The target was the carrier domain-containing protein from Vallitalea guaymasensis.

Target sequence: MTDNNIKEQIVNLINTVKGINLKEEDYDEHLFSSKIDLSPRDLVYVFLKIEELFKTKIPEENIINEDFITINKITEIVSSVR

Starting nanobody, numbered sequentially along the chain: QVQLQESGGGLVQAGGSLRLSCAASGSTSSIKVTGWYRQAPGKLRELVAAILFFGLKIYADSVKGRFTISRDNAKNTVYLQMNSLKAEDTAVYYCNAFSILGGDESDYWGQGTQVTVSS

Structure prediction before any mutation:
Amino acid sequence: MTDNNIKEQIVNLINTVKGINLKEEDYDEHLFSSKIDLSPRDLVYVFLKIEELFKTKIPEENIINEDFITINKITEIVSSVR
Amino acid sequence: QVQLQESGGGLVQAGGSLRLSCAASGSTSSIKVTGWYRQAPGKLRELVAAILFFGLKIYADSVKGRFTISRDNAKNTVYLQMNSLKAEDTAVYYCNAFSILGGDESDYWGQGTQVTVSS
Repeated sequence: MTDNNIKEQIVNLINTVKGINLKEEDYDEHLFSSKIDLSPRDLVYVFLKIEELFKTKIPEENIINEDFITINKITEIVSSVR
Repeated sequence: QVQLQESGGGLVQAGGSLRLSCAASGSTSSIKVTGWYRQAPGKLRELVAAILFFGLKIYADSVKGRFTISRDNAKNTVYLQMNSLKAEDTAVYYCNAFSILGGDESDYWGQGTQVTVSS
């Protein structure tokens, strides 16, 4: 699965969870910012669905440095653990 | 079921430090978010810091750089290290655990611990 396909699926997932329509200009926006306004609980759901969707486990070390906080960073993490 | 036991509150002078502990027992593997909230008299309860089960840490802007949340999985305990305390940090601090078990979401709260910062 290519990075663009991975990103599209992550974007679709977040759009579904929050009921929004993210644009490419939002892909580096902090997911908890007022612009996107995910809650920590929303991100729990997103994380669990990503592991299910891509049939992978994301190591905590990939996340400790706050890398799981934008669409582009999440895409990079998922691409690296597959 | 999850039970939370808080400790570490007290009276401290401005500029001082405290470390809060939140020990979890019961179905601890079901916990997805552990967080510290605080409530000062006449104010709404507000999030201070949280740690998600996959390791992401979140801080309120008012405490960034001064407070650190951490987790010891072997002890099922989450800590809040509070440095450079200010009078505005005076509040009752509550531990919260958000849990998902069998598709059911639950919130668990500790009893609260008082933090008082004197000038």

All structures and binding effects described here were computed rather than measured.

## Variant 1: K32H

Computed binding was weaker for K32H than for its parent, the starting nanobody. In CDR1, the lysine lay against target V44, and histidine reached both V44 and L48. The added contact did not explain the decline, and lysine was retained.

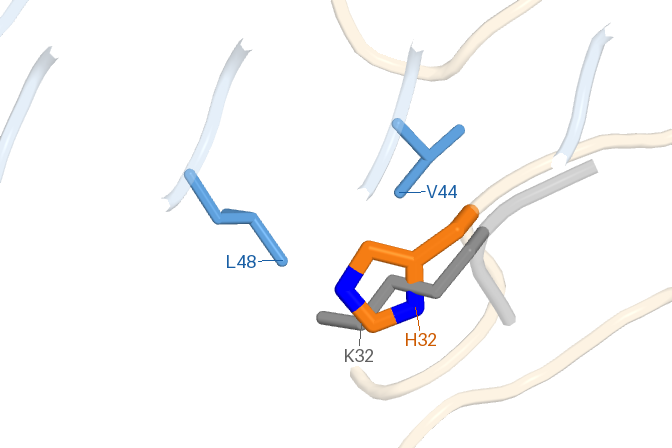
K32H beside target V44 and L48, with the old side chain in gray, the new one in orange and target residues in blue. Dashes in these pictures mark polar contacts in a single prediction; a bond that most other predictions lack is treated as absent in the text.

## Variant 2: L52Q+G55Y+I58M

L52Q+G55Y+I58M was predicted to underperform the parent by a wide margin. In the parent's CDR2, L52 contacted target L43 and V44, G55 grazed target E60 and I64, and I58 rested on target F32 and P40. The variant could not be placed reliably on the target, and no single substitution could be blamed.

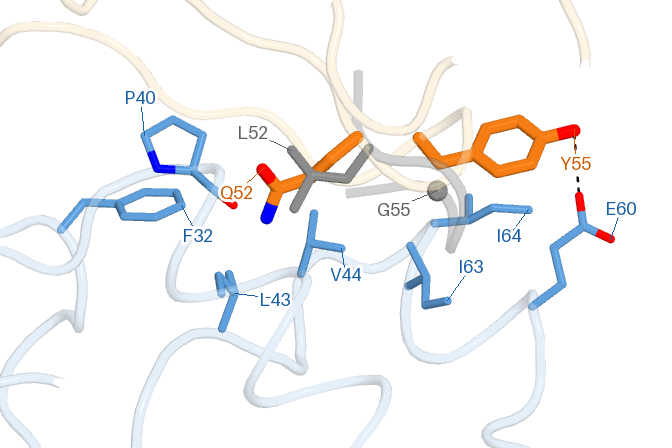
L52Q and G55Y near target L43, V44, E60 and I64.

## Variant 3: G55V

Next to the parent, G55V was predicted to bind worse. The glycine had only brushed target E60 and I64, and the valine variant gave no dependable binding geometry. CDR2 may need the small size or backbone freedom of glycine here.

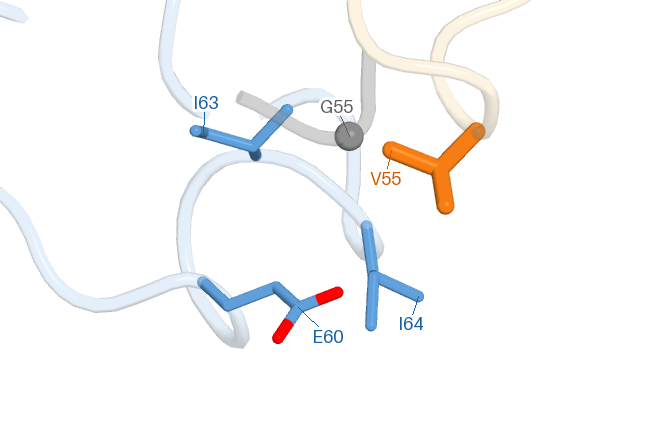
G55V with target E60, I63 and I64.

## Variant 4: F53Y

All told, F53Y was expected to bind more strongly than the parent. This CDR2 ring stayed against the helical target residues V44, F47 and L48, while the new hydroxyl formed hydrogen bonds with target E51 and the L48 backbone. Elsewhere, binder N73 gained a hydrogen bond to target E60, and binder F54 lost target F68. A ring bearing a polar group probably suited this boundary between hydrophobic and acidic surface. F53Y was carried forward.

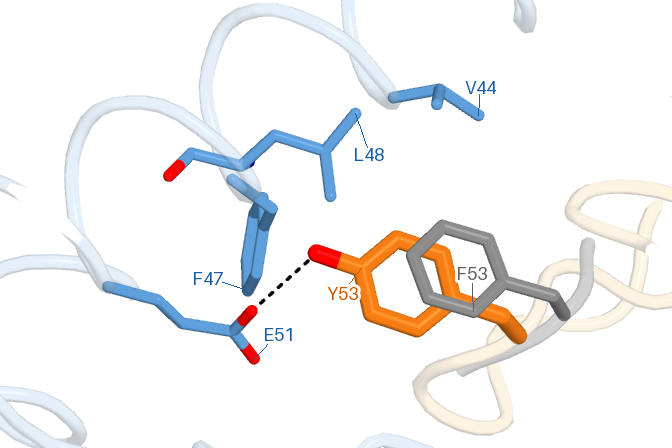
F53Y with target V44, F47, L48 and E51.

## Variant 5: I100N

Much weaker binding was computed for I100N than for the F53Y parent. In CDR3, isoleucine had leaned on target Y45, whereas asparagine made no lasting contact. Binder Y53 also lost its hydrogen bonds. A hydrophobic side chain against target Y45 may therefore help to seat the wider interface.

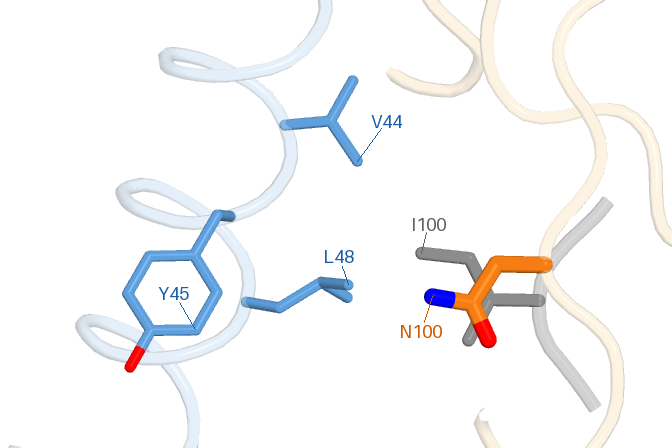
I100N with target V44, Y45 and L48.

## Variant 6: G55V

On the F53Y parent, G55V was predicted to underperform severely. Glycine had lightly touched target E60 and I63, and valine again left the complex without a reliable model. The repeat suggested that this part of CDR2 could not accommodate a branched side chain.

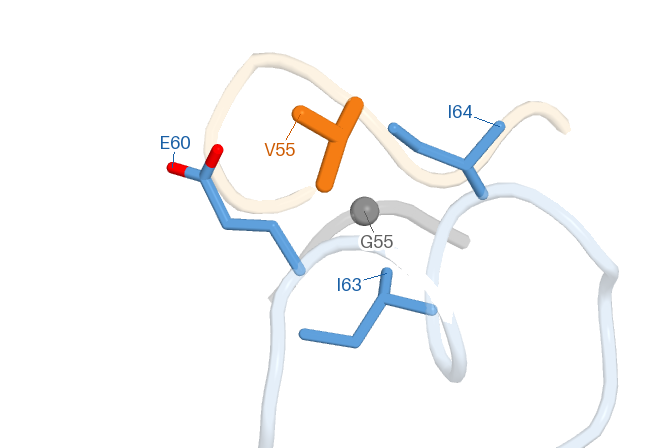
G55V beside target E60, I63 and I64.

## Variant 7: F98S

Compared with the parent, F98S bound far worse in the prediction. Both side chains touched target R41 from CDR3, but serine offered no aromatic face for the arginine to lie against. Binder Y53 lost its hydrogen bonds, and new contacts from binder L47 and A50 to target P40 evidently did not compensate.

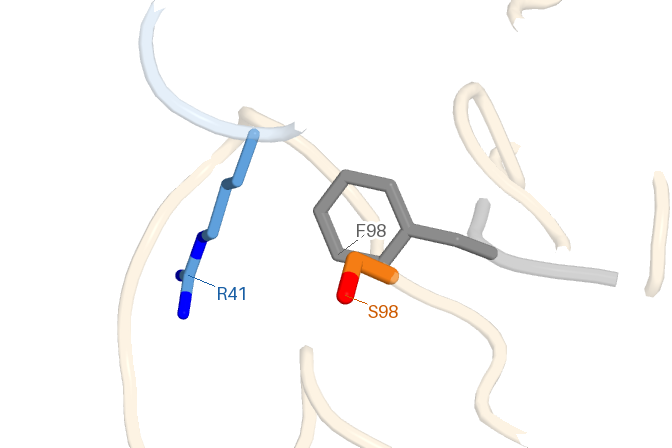
F98S with target R41.

## Variant 8: F98R

Overall, F98R was expected to bind much more weakly than the parent. Phenylalanine had rested against target R41, and no trustworthy arrangement emerged for the variant. Loss of the ring, perhaps compounded by repulsion between the arginines, was a plausible cause.

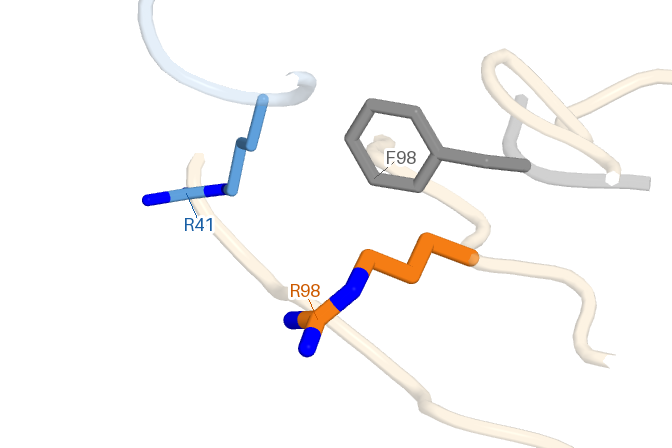
F98R with target R41.

## Variant 9: F98W

Computed binding was tighter for F98W than for the parent. Tryptophan kept the contact with target R41 and extended to V44 and Y45. Binder E105 also came against target Y45, while binder L52 lost target L43. Together with the serine and arginine results, this suggested a preference for a broad aromatic surface at binder position 98. F98W joined F53Y in the parent.

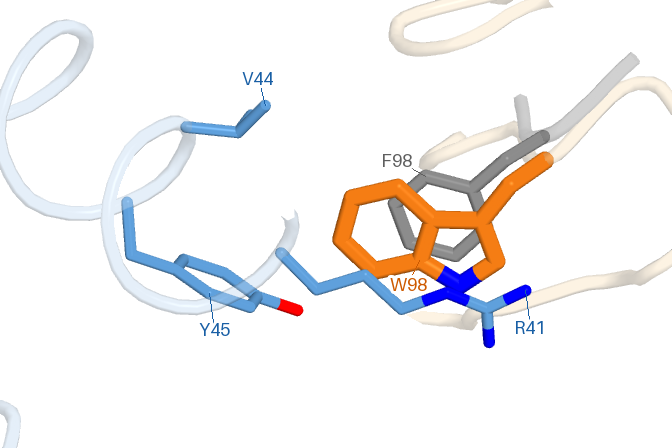
F98W with target R41, V44 and Y45.

## Variant 10: K32H

K32H was predicted to underperform the F53Y+F98W parent. Histidine again added target L48 to the V44 contact made by lysine. This time, binder W98 and I100 lost contact with target Y45, and binder E105 lost its hydrogen bond to that residue. The CDR1 substitution may have come at the expense of CDR3.

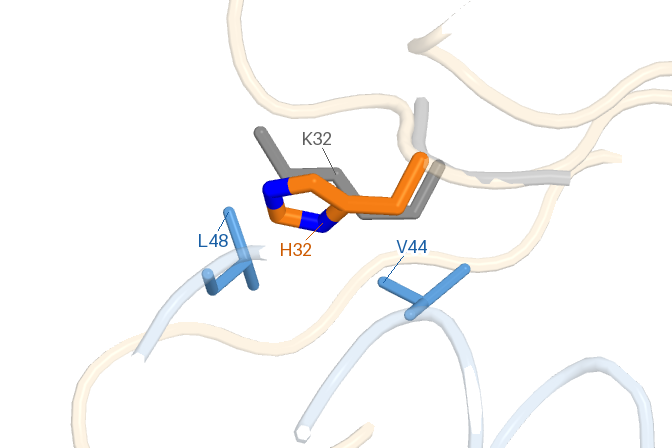
K32H with target V44 and L48.

## Variant 11: L52F+Y53R+F54N

Next to the parent, L52F+Y53R+F54N was predicted to bind far worse. Binder F52 reached target P40 and L43 as well as V44, but R53 kept none of the tyrosine's contacts, and N54 held target I63 while losing L43 and F47. The nanobody shifted, breaking salt bridges from binder K64 and R71 to target E66 and E60, respectively. Removal of the adjacent rings was a likely cause, although the substitutions were not separated.

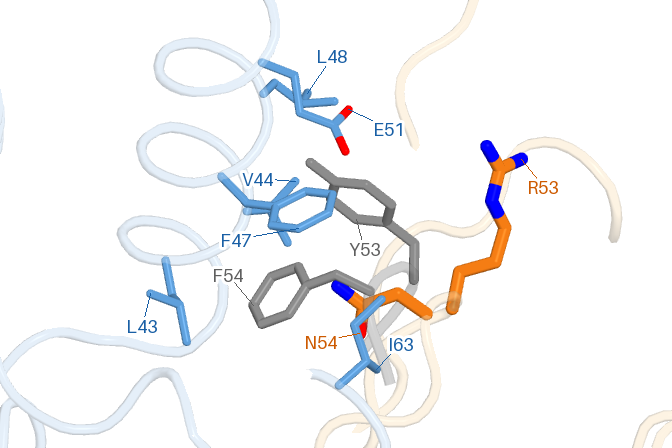
F54N and Y53R with target L43, F47, L48, E51 and I63.

## Variant 12: S30G

On balance, S30G was expected to bind about as well as the parent. Neither serine nor glycine engaged the target consistently from this CDR1 position, which fitted the lack of effect. The substitution was not carried forward.

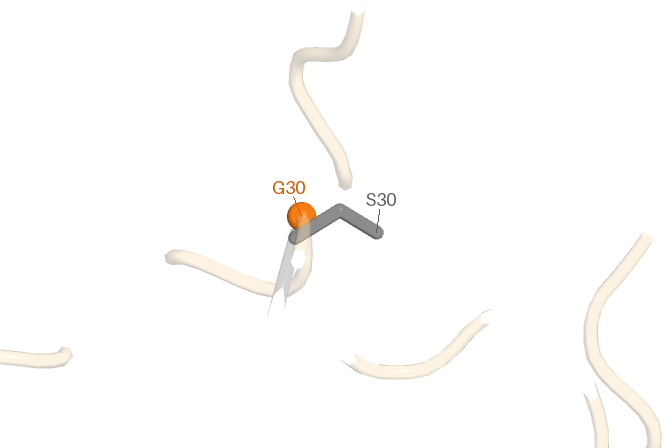
S30G, with no target residue close enough to be drawn.

## Variant 13: Y53N

For Y53N, computed binding fell far below that of the parent. Asparagine only grazed target E60, giving up the tyrosine's contacts with V44, F47, L48 and E51. The neighboring binder F54 also lost target L43. Hydrogen-bonding capacity without a ring appeared insufficient at this position.

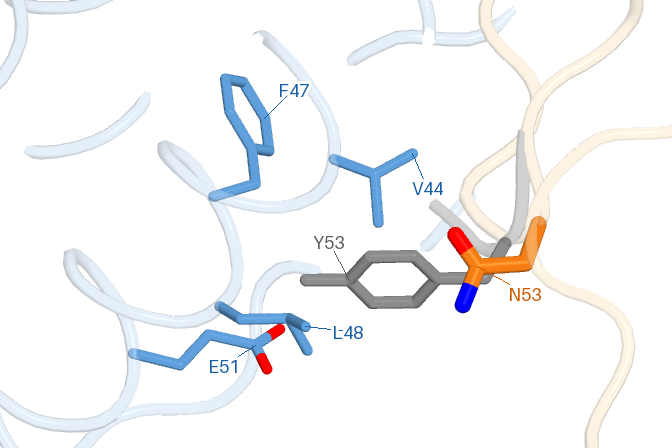
Y53N with target V44, F47, L48 and E51.

## Variant 14: F54L

F54L fell short of the parent in predicted binding. Leucine kept target F47 and I63 but exchanged target L43 for target I58, and binder Y53 lost its hydrogen bonds. Hydrophobicity alone seemed inadequate here, possibly because the flat phenyl ring also helped to position the adjacent tyrosine.

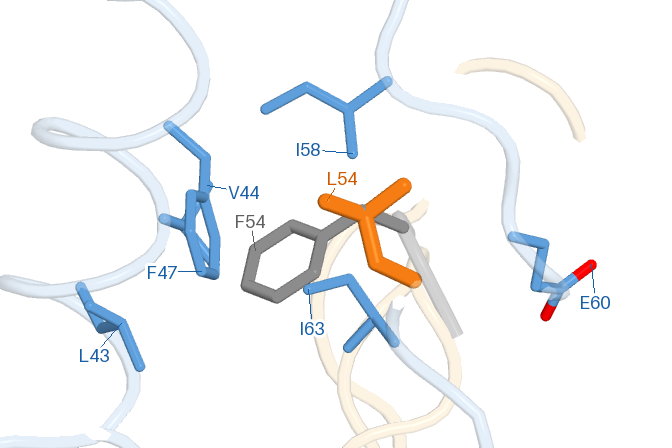
F54L with target L43, F47, I58 and I63.

## Variant 15: Y53H

Relative to the parent, Y53H was predicted to bind about equally well. Of the tyrosine's partners, histidine retained only target F47, while binder L52 and F54 gained target L43 and F68, respectively. The contacts did not fully explain this tolerance. It suggested that a polar aromatic ring mattered more than the particular hydrogen bonds of tyrosine. Y53 remained in the parent.

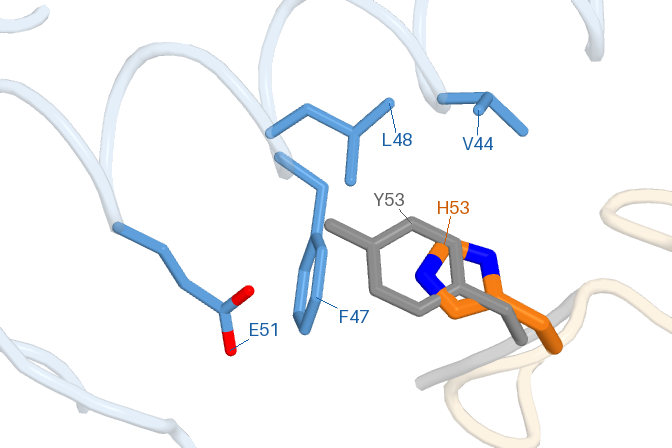
Y53H with target V44, F47, L48 and E51.

## Variant 16: L56W

All told, L56W was expected to bind much more weakly than the parent. In CDR2, leucine had lain against target F32, I63 and N65. Tryptophan instead reached target L43, F47, I64, I69, I74 and I77, while binder Y53 lost target F47 and binder F54 lost target L43. Despite its extensive contacts, the bulky indole probably displaced its neighbors from their sites.

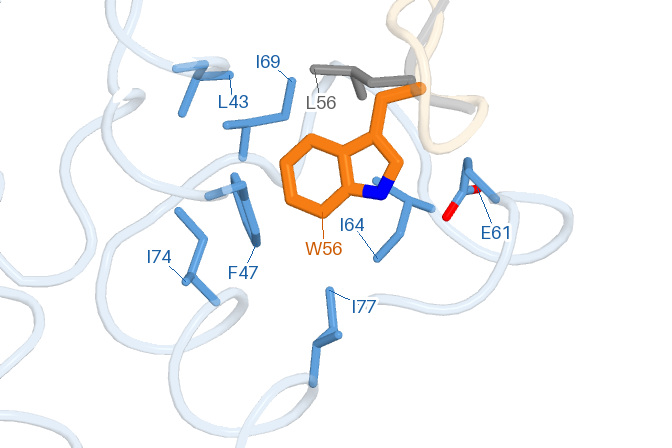
L56W with target L43, F47, I64, I69, I74 and I77.

## Variant 17: Y53R+F54Y+G55D

Computed binding for Y53R+F54Y+G55D was far weaker than for the parent. Binder R53 merely brushed target L48, Y54 left the hydrophobic patch for target E60, and D55 found no stable partner. The salt bridges to target E60 and E66 were also lost. The added charge and polarity probably suited this largely nonpolar surface poorly, but the individual effects were unresolved.

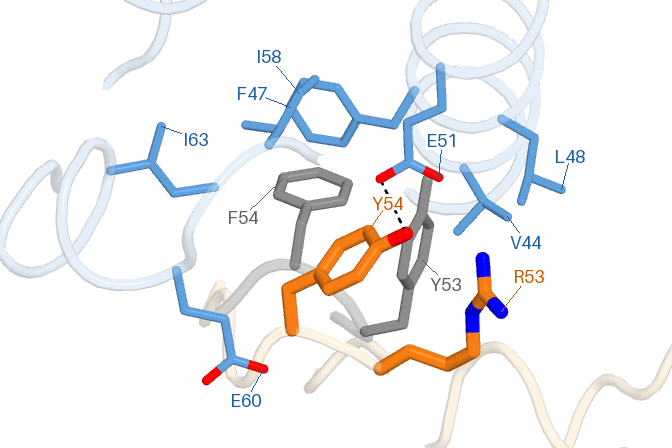
F54Y and Y53R with target F47, L48, E51, E60 and I63.

## Variant 18: Y53G

Y53G was predicted to trail the parent by a large margin. Without a side chain, the position no longer engaged target V44, F47, L48 or E51, and binder K64 lost its salt bridge to target E66. As with asparagine, the result pointed to a need for a ring against the target helix.

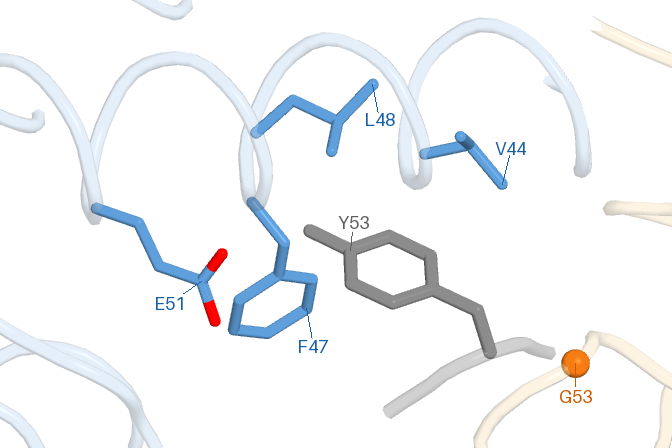
Y53G with target V44, F47, L48 and E51.

## Variant 19: K32H+V33I+S99V

Next to the parent, K32H+V33I+S99V was predicted to bind better. In CDR1, H32 added target L48 as before, and I33 settled against target P40, R41 and V44, where valine had only skimmed V44. Position 99 in CDR3 made no persistent contact as either serine or valine. Because K32H alone had been unfavorable, fuller hydrophobic packing by I33 was a plausible contributor, but no variant isolated it. All three substitutions were kept.

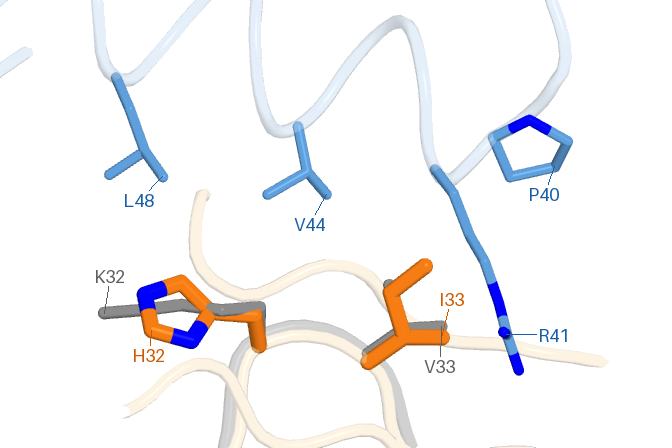
K32H and V33I with target P40, R41, V44 and L48.

## Final design and target preferences

The best design was K32H+V33I+F53Y+F98W+S99V. It was predicted to bind far better than the starting nanobody, and its interface was modelled with confidence.

Final sequence: QVQLQESGGGLVQAGGSLRLSCAASGSTSSIHITGWYRQAPGKLRELVAAILYFGLKIYADSVKGRFTISRDNAKNTVYLQMNSLKAEDTAVYYCNAWVILGGDESDYWGQGTQVTVSS

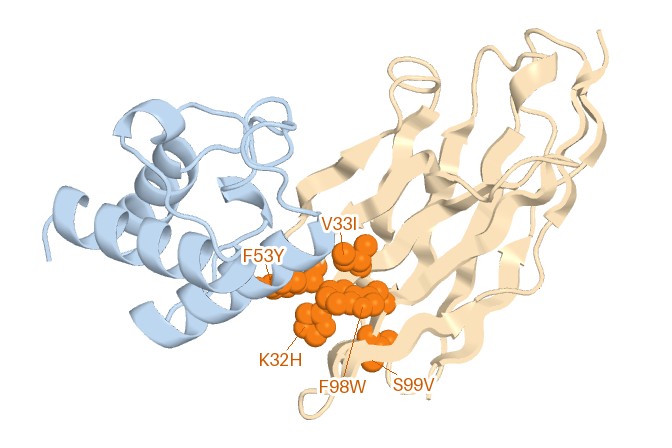
The final complex, with the target in pale blue, the binder in pale orange and side chains that differ from the start as orange spheres.

The predictions favored aromatic and hydrophobic coverage of the target's helical surface from P40 to E51. At binder position 53 they favored a polar ring, tyrosine or histidine, beside target F47. Phenylalanine was preferred to leucine at binder position 54, against target L43, F47 and I63. In CDR3, they favored tryptophan at 98, across target R41, V44 and Y45, and isoleucine at 100, against target Y45. Binder H32 and I33 were favored only as a set with V99.

Binder L52, L56 and I58 supplied the surrounding aliphatic contacts. Salt bridges from binder R71 and D107 to target E60 and R41, respectively, and a hydrogen bond from binder E105 to target Y45 completed the modelled interface, although these polar residues were never varied.

Within the binder, the predictions disfavored removing the ring at 53, 54 or 98, replacing G55, enlarging L56 to tryptophan, placing asparagine at 100 and introducing K32H alone. Added contacts tended not to help when they disturbed the aromatic side chains already seated on the target helix.